Student: What are the two sequences?

Tutor: The target is a DNA-binding MarR family transcriptional regulator from Micromonospora: MASAGAKDAGEELREQLRDLFKVLRPLRHQVAQGELAALSPGLVGVLSTVEKVSVARAGAGGCHSKDLADRFAVNPSTISRAVGALVRHGLVRREEDPTDKRAHFLTVTDAGRAILATADRWYDEMFRDTLSRWSPDDVTAFIAMLRRFTNELDGYLDRCPARRSCGPESDADAPELTGPELTGPELAALN

The starting design is a 65-residue minibinder: MRFSLNFDEKEQERYNRFMEDIFDDDGDGSDEVEDIDFLIFFFGPINFRIARVFIRLFLIFFRDR

The predicted pose of the binder on its target:
Amino acid sequence: MASAGAKDAGEELREQLRDLFKVLRPLRHQVAQGELAALSPGLVGVLSTVEKVSVARAGAGGCHSKDLADRFAVNPSTISRAVGALVRHGLVRREEDPTDKRAHFLTVTDAGRAILATADRWYDEMFRDTLSRWSPDDVTAFIAMLRRFTNELDGYLDRCPARRSCGPESDADAPELTGPELTGPELAALN
Amino acid sequence: MRFSLNFDEKEQERYNRFMEDIFDDDGDGSDEVEDIDFLIFFFGPINFRIARVFIRLFLIFFRDR
């Protein structure tokens, strides 16, 4: 009974996530026509990450390109290109690390914060309109469930720091279409 | 069947190439690159590890469709 229900819920979740991705395309077009049109969306995402890491590492050396490369799971040269673009747009500044003149930390400029404020306004307006007919209790419940989902996915990534130990080979060896997967209860048992 | 979010080695290479194209000013402007670029914008401020998972889900769902 519970196993059959778990399988049905998994298929439904997969379909709902697929539908979510389809909805994101019209949202991309809306962002491309607004105040953020001059900057690629991905660069806004990098800019946001610089700000968050800078806040989190205030007093601990600040945000370095290495921190970004780790978060994006890409080569340092890839991040260096993205940071270079942000610097050329005047949104990020490289500052010398006084303890290592070859190292730089990254700070968001006032212009960069204005871009982030514009992005925040877009998020706020979009969510306000989307949730406008929801009761406050439903909004609260949705936020709590989304936070839990996000935290558990983040925890999964931390428990499997090496890609190969959590990689496709492991999943490819397991039953994929004929039996239940090791999800939910079995992941909890590993904690 | 299907709660797995992990890529095989070929799909991981594809992810790495998309990320390189996204941050290149002269990169390929294909619909897939632009969609992933937007996913970085949309999910990145939350947690980029999570954004990477959703990018992987996107590549699975729309490359096979």

Student: Where do they meet?

Tutor: The binder's first helix lies against target Phe72, Val74 and Thr78. Its second sets aromatic rings among target Leu24, Val31, Pro41 and Trp122, with acidic residues facing Arg25 and Arg28. Its third reaches target Phe21 and the stretch from Thr150 to Asp158. All structures and binding outcomes here are computed estimates, and none has been measured.

Student: Taking the starting design as the baseline, what does Q12D do?

Tutor: Predicted binding is about the same. Gln12, in the binder's first helix, has no consistent contact with the target, and neither does Asp12, so the new charge has no evident partner. The baseline stays.

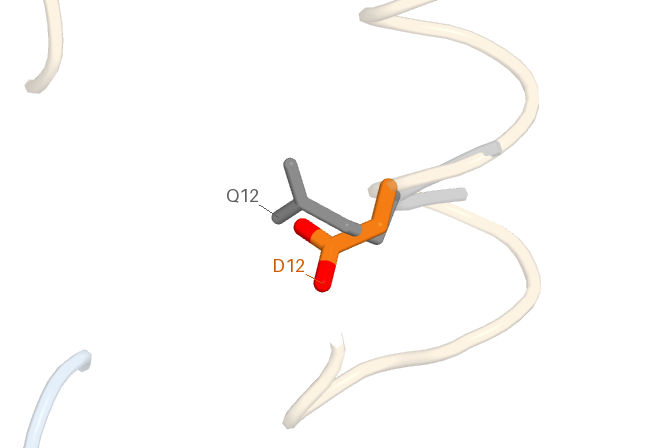
Q12D, with the old binder overlaid on the new pose, the old side chain gray and the new one orange; target residues, blue in these close-ups, are too distant to appear. Only one of the repeated predictions is pictured each time, with dashes for its possible hydrogen bonds; only those that persist from model to model count as bonds in the text.

Student: What about D37E?

Tutor: The model finds it about as likely to bind, and it is not kept. Asp37, in the binder's second helix, touches target Pro41 and hydrogen-bonds to the backbone of Gly42. Glutamate, one carbon longer, touches both but loses the hydrogen bond, at no apparent cost in this pose.

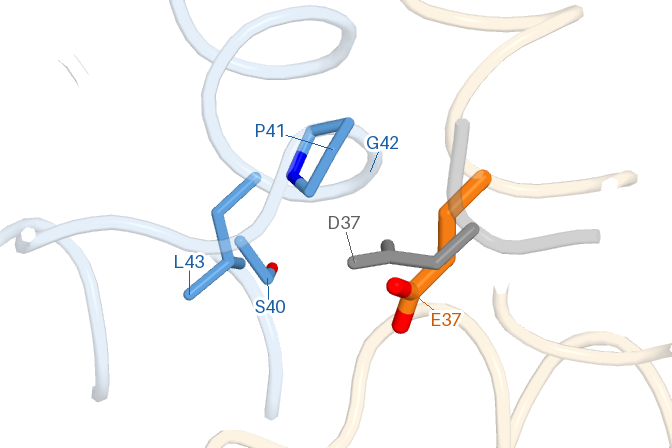
D37E beside target Ser40, Pro41, Gly42 and Leu43.

Student: And N6D+Q12E?

Tutor: The prediction hardly moves, so the baseline stands. Neither binder position, 6 in a loop or 12 in the first helix, holds a lasting contact before or after, which probably explains why the extra negative charge does little.

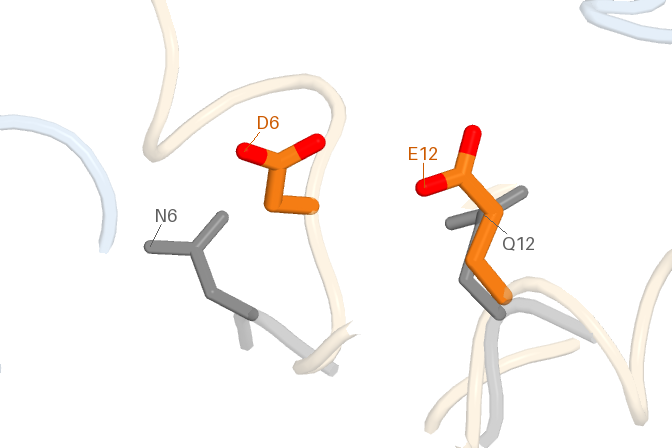
N6D+Q12E, with the old binder overlaid on the new pose and no target residue near enough to draw.

Student: How does D35I+R52S fare?

Tutor: This mutant is a far better predicted binder and becomes the baseline. Asp35, in the binder's second helix, forms salt bridges with target Arg25 and Arg28; isoleucine gives up both but still rests against Arg25. In the third helix, Arg52 only grazes target Leu157, and serine makes no regular contact. The pose shifts, adding hydrogen bonds from binder Glu20 to Thr78 and from the Ile22 backbone to Ser40, plus a salt bridge from Asp24 to Arg81. The new seating may outweigh the lost bridges, but neither mutation can be credited alone.

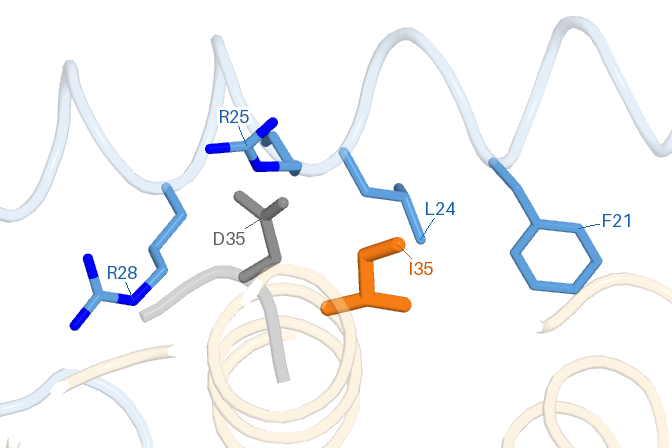
D35I among target Phe21, Leu24, Arg25 and Arg28.

Student: From that baseline, what does D37Y+F48M give?

Tutor: A mutant far less likely to bind, by the model, so it is dropped. Binder Asp37 now bridges to target Arg28 as well as bonding to the Gly42 backbone. Uncharged, bulky tyrosine still touches Arg28 and Pro41 but makes neither bond. In the third helix, Phe48 covers target Arg71 and Phe72, whereas methionine reaches only Phe72. Either loss could matter.

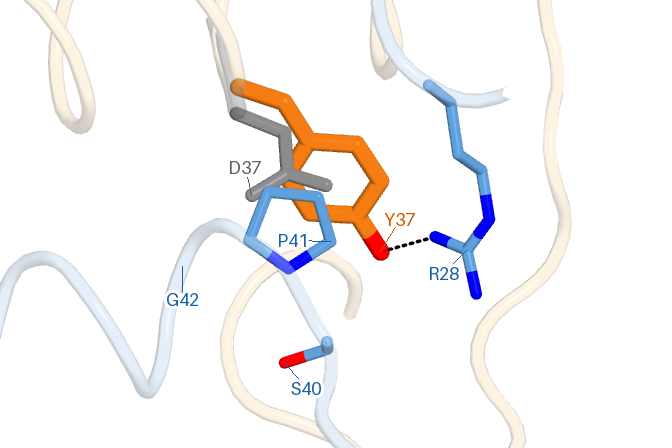
D37Y near target Arg28, Ser40, Pro41 and Gly42.

Student: What happens with F38M?

Tutor: It makes a poorer predicted binder, and the baseline is unchanged. Phe38, in the binder's second helix, nestles among target Leu24, Leu27, Arg28 and Trp122. Methionine stays with the first three but exchanges Trp122 for Pro41. Salt bridges from binder Asp24 to Arg81 and Arg56 to Asp158 also vanish, so the cost may lie beyond this pocket.

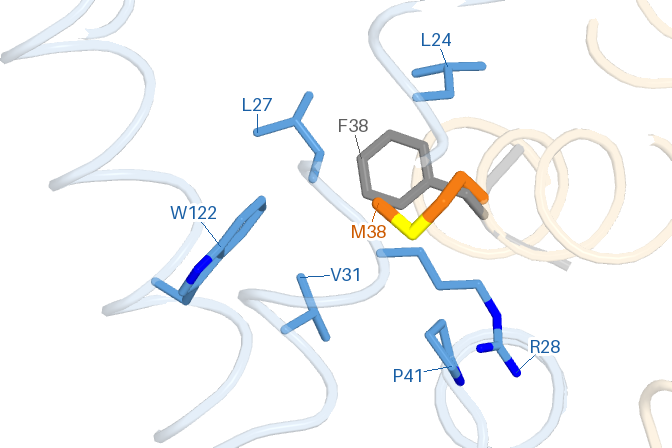
F38M among target Leu24, Leu27, Arg28, Val31, Pro41 and Trp122.

Student: And F41T?

Tutor: By the model, binding becomes much less likely, so Phe41 stays. Its ring projects from the binder's second helix into a hydrophobic pocket of target Val31, Leu36, Pro41, Val44, Ala119 and Trp122. Threonine hydrogen-bonds to the Pro41 backbone and touches Pro41 and Tyr123, but leaves the rest. One polar bond apparently cannot replace so much buried nonpolar surface.

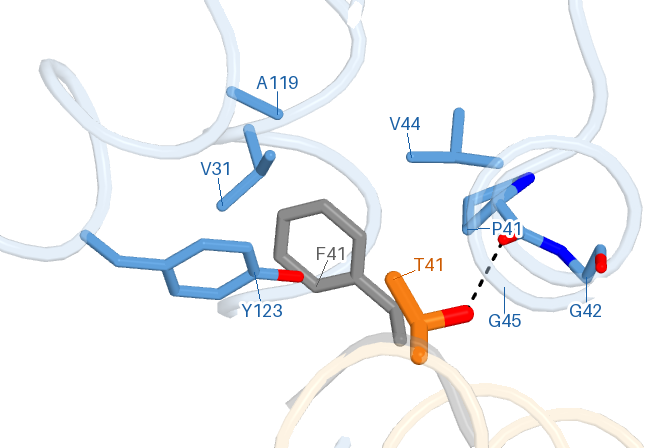
F41T with target Val31, Pro41, Val44, Ala119 and Tyr123.

Student: What does I22Q do?

Tutor: It gives a far poorer predicted binder and is discarded. Ile22, in the binder's first helix, hydrogen-bonds through its backbone to target Ser40, while Gln22 merely brushes that serine. Binder Glu20 also loses its bond to Thr78. Glutamine has the same backbone, so the effect is presumably indirect: isoleucine may help hold this helix in position.

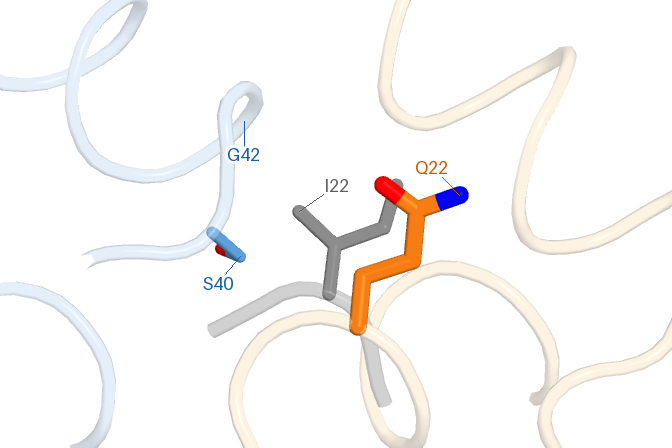
I22Q next to target Ser40 and Gly42.

Student: How about F7M?

Tutor: The model rates it less likely to bind, and Phe7 remains. This binder loop residue leans against target Ala162, whereas methionine only skims Ala73. The bond from the binder's Pro45 backbone to Lys52 and the bridge from Asp24 to Arg81 go too. The ring may steady the loop, though the contacts do not establish that.

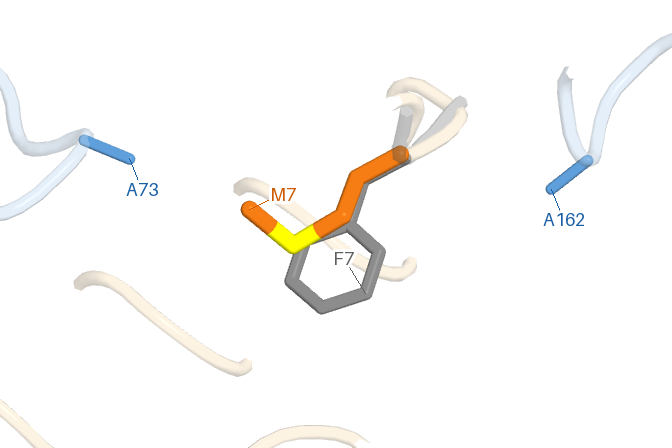
F7M with target Ala73 and Ala162.

Student: What about F41M?

Tutor: That mutant is a much poorer predicted binder and is not carried forward. Methionine retains target Val31, Pro41 and Val44 and picks up Tyr123, but loses Leu36, Ala119 and Trp122. Taken with the threonine result, this suggests that nonpolar character is not enough: the pocket seems to need the ring's breadth.

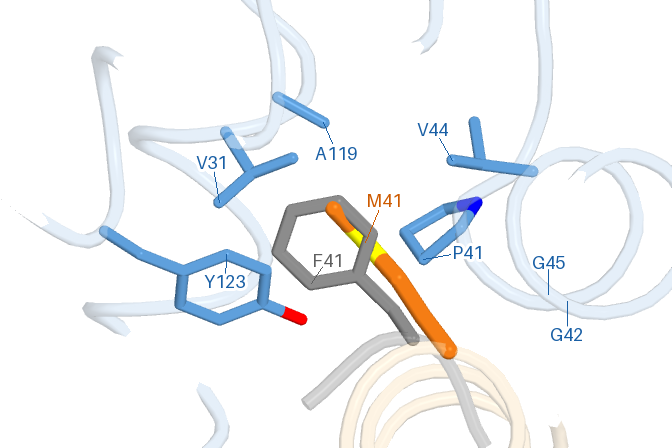
F41M with target Val31, Pro41, Val44, Ala119 and Tyr123.

Student: And G44A?

Tutor: It is more likely to bind, by the model, and joins D35I+R52S in the baseline. Gly44, late in the binder's second helix, has only a glancing contact with target Thr49. Alanine's methyl group fits against target Gly45 and Phe72, plausibly filling a small gap. Alanine also favors helix formation more than glycine does, which may help.

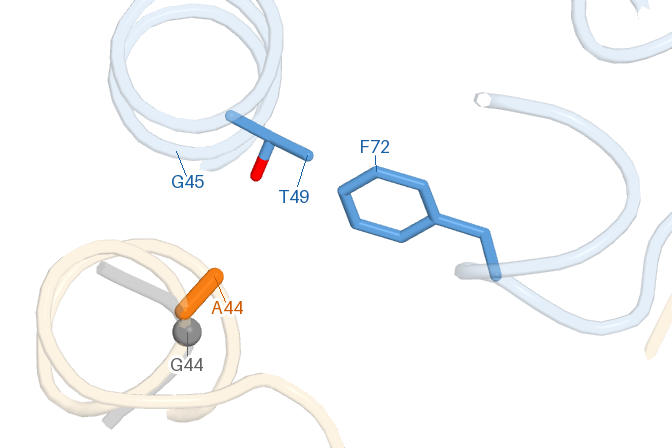
G44A beside target Gly45, Thr49 and Phe72.

Student: What does F38M do on this baseline?

Tutor: Here it leaves predicted binding about level, and it is not adopted. Methionine again trades target Trp122 for Pro41, but this time the distant salt bridges are not lost, and binder Phe42 gains contact with Leu24. Since the same local exchange accompanies both outcomes, its cost seems to depend on the surrounding interface.

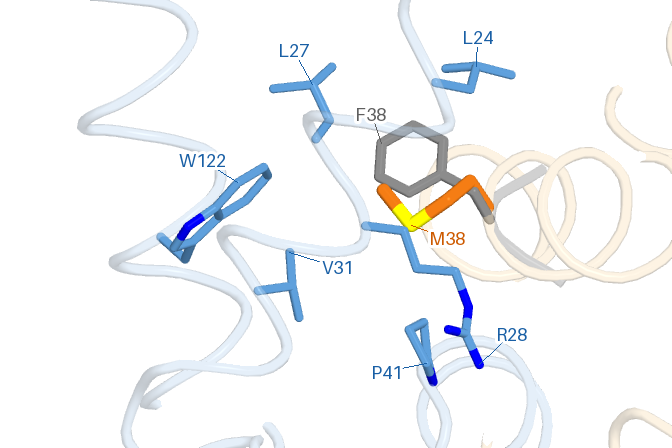
F38M in the Ala44 design, among target Leu24, Leu27, Arg28, Val31, Pro41 and Trp122.

Student: And D37E on this baseline?

Tutor: Now it yields a far poorer predicted binder, so Asp37 stays. Glutamate preserves both the salt bridge to target Arg28 and the bond to the Gly42 backbone, so those bonds do not explain the drop. Elsewhere, binder Glu20, Ile22 and Ile40 lose their holds on Thr78, Ser40 and Gly42, respectively. Perhaps the extra length, tolerated in the starting pose, disturbs the shifted one.

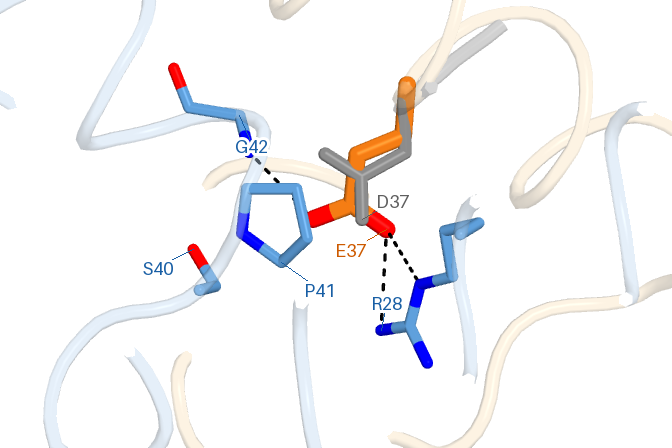
D37E near target Arg28, Ser40, Pro41 and Gly42.

Student: What comes of D31P?

Tutor: The mutant is about as likely to bind in the model, and the baseline holds. Asp31, early in the binder's second helix, forms a salt bridge with target Arg25; proline keeps the contact without the charge. The bridge looks dispensable, perhaps because binder Glu34 also pairs with Arg25, and proline is often tolerated at a helix's start.

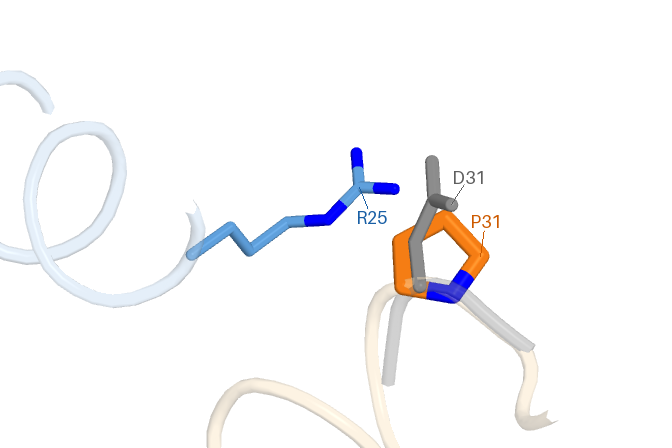
D31P beside target Arg25.

Student: How does D37E+L39I do?

Tutor: The model makes it far less likely to bind, and neither mutation is kept. Binder Glu37 still bridges to target Arg28 but loses the Gly42 hydrogen bond. Leu39, in the same helix, touches target Leu24, and isoleucine adds Phe21. Binder Asn6 also lets go of Asp158 and Pro161. D37E alone causes a large drop on this baseline, so Ile39 need not be at fault.

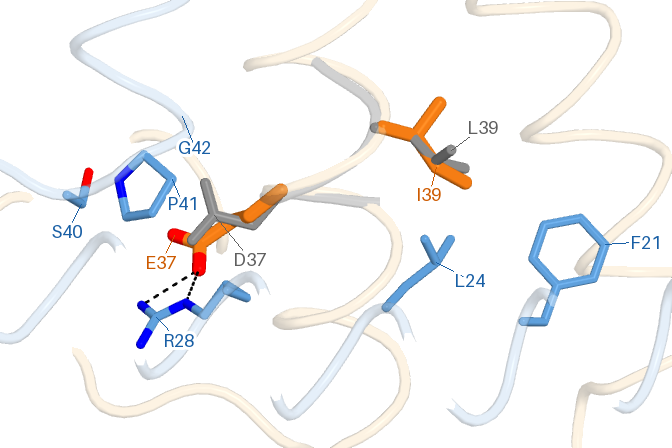
D37E+L39I with target Phe21, Leu24, Arg28, Pro41 and Gly42.

Student: What about L5W+F23L?

Tutor: It is a poorer predicted binder, leaving the baseline in place. Binder loop residue Leu5 touches target Ala73; tryptophan adds Phe72 and a hydrogen bond to the Arg71 backbone. In the first helix, Phe23 sits among target Leu43, Val46, Thr78, Ile79 and Ala82, and the smaller leucine no longer reaches Ile79. An underfilled pocket could outweigh the loop's gains, but the two effects cannot be separated.

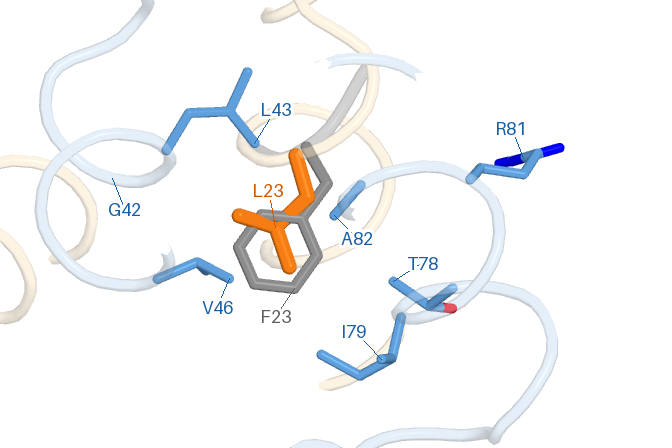
F23L among target Leu43, Val46, Thr78, Ile79 and Ala82.

Student: And E34Y+D37E?

Tutor: This pair is much less likely to bind, according to the model, and is set aside. Glu34, in the binder's second helix, bridges to target Arg25 and Arg28; tyrosine lies against both without offering a negative charge. Glu37 keeps its Arg28 bridge but loses the Gly42 bond. Because D37E alone is so costly here, tyrosine's share is uncertain.

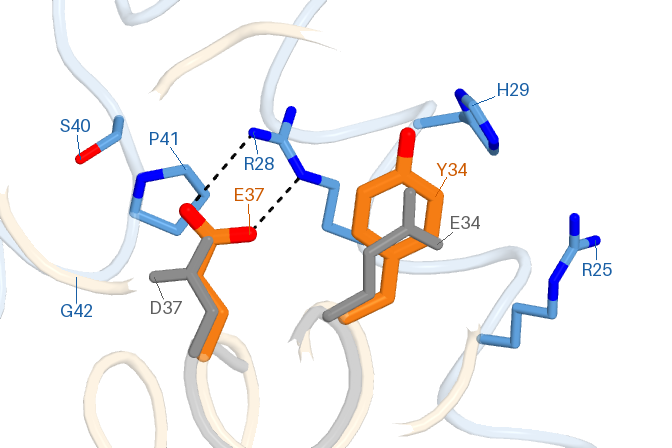
E34Y+D37E with target Arg25, Arg28, His29, Pro41 and Gly42.

Student: Which design is best overall?

Tutor: The one carrying D35I+G44A+R52S, a far better predicted binder than the start, with a confidently modelled interface: MRFSLNFDEKEQERYNRFMEDIFDDDGDGSDEVEIIDFLIFFFAPINFRIASVFIRLFLIFFRDR

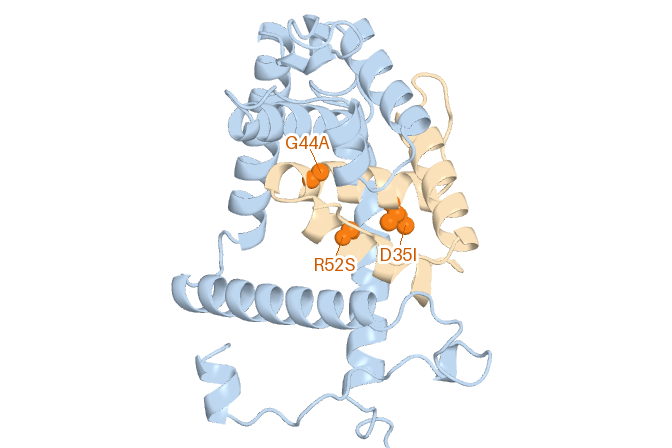
The final complex, with the target pale blue, the binder pale orange and side chains that differ from the start as orange spheres.

Student: So what does this target want from a binder?

Tutor: The predictions favor a hydrophobic second helix edged with acidic residues. Binder Phe41 has the clearest claim, filling the pocket around target Val31, Leu36 and Trp122. Position 38 suits phenylalanine, though methionine can be tolerated, and position 44 prefers alanine to glycine against target Phe72. Ile35 and Ser52 are favored as a pair. In the shifted pose, position 37 needs the short aspartate between target Arg28 and Gly42, while the charge at 31 is optional.

The predictions also favor keeping binder Ile22 near target Ser40 and Phe7 in the loop. Phe23, Glu34 and Phe48 are sensible to retain, though each is changed only alongside another mutation. Avoid replacing the ring at 41 with a smaller or flexible side chain, lengthening Asp37 or putting glutamine at 22, and expect little from adding charge where the target offers no partner.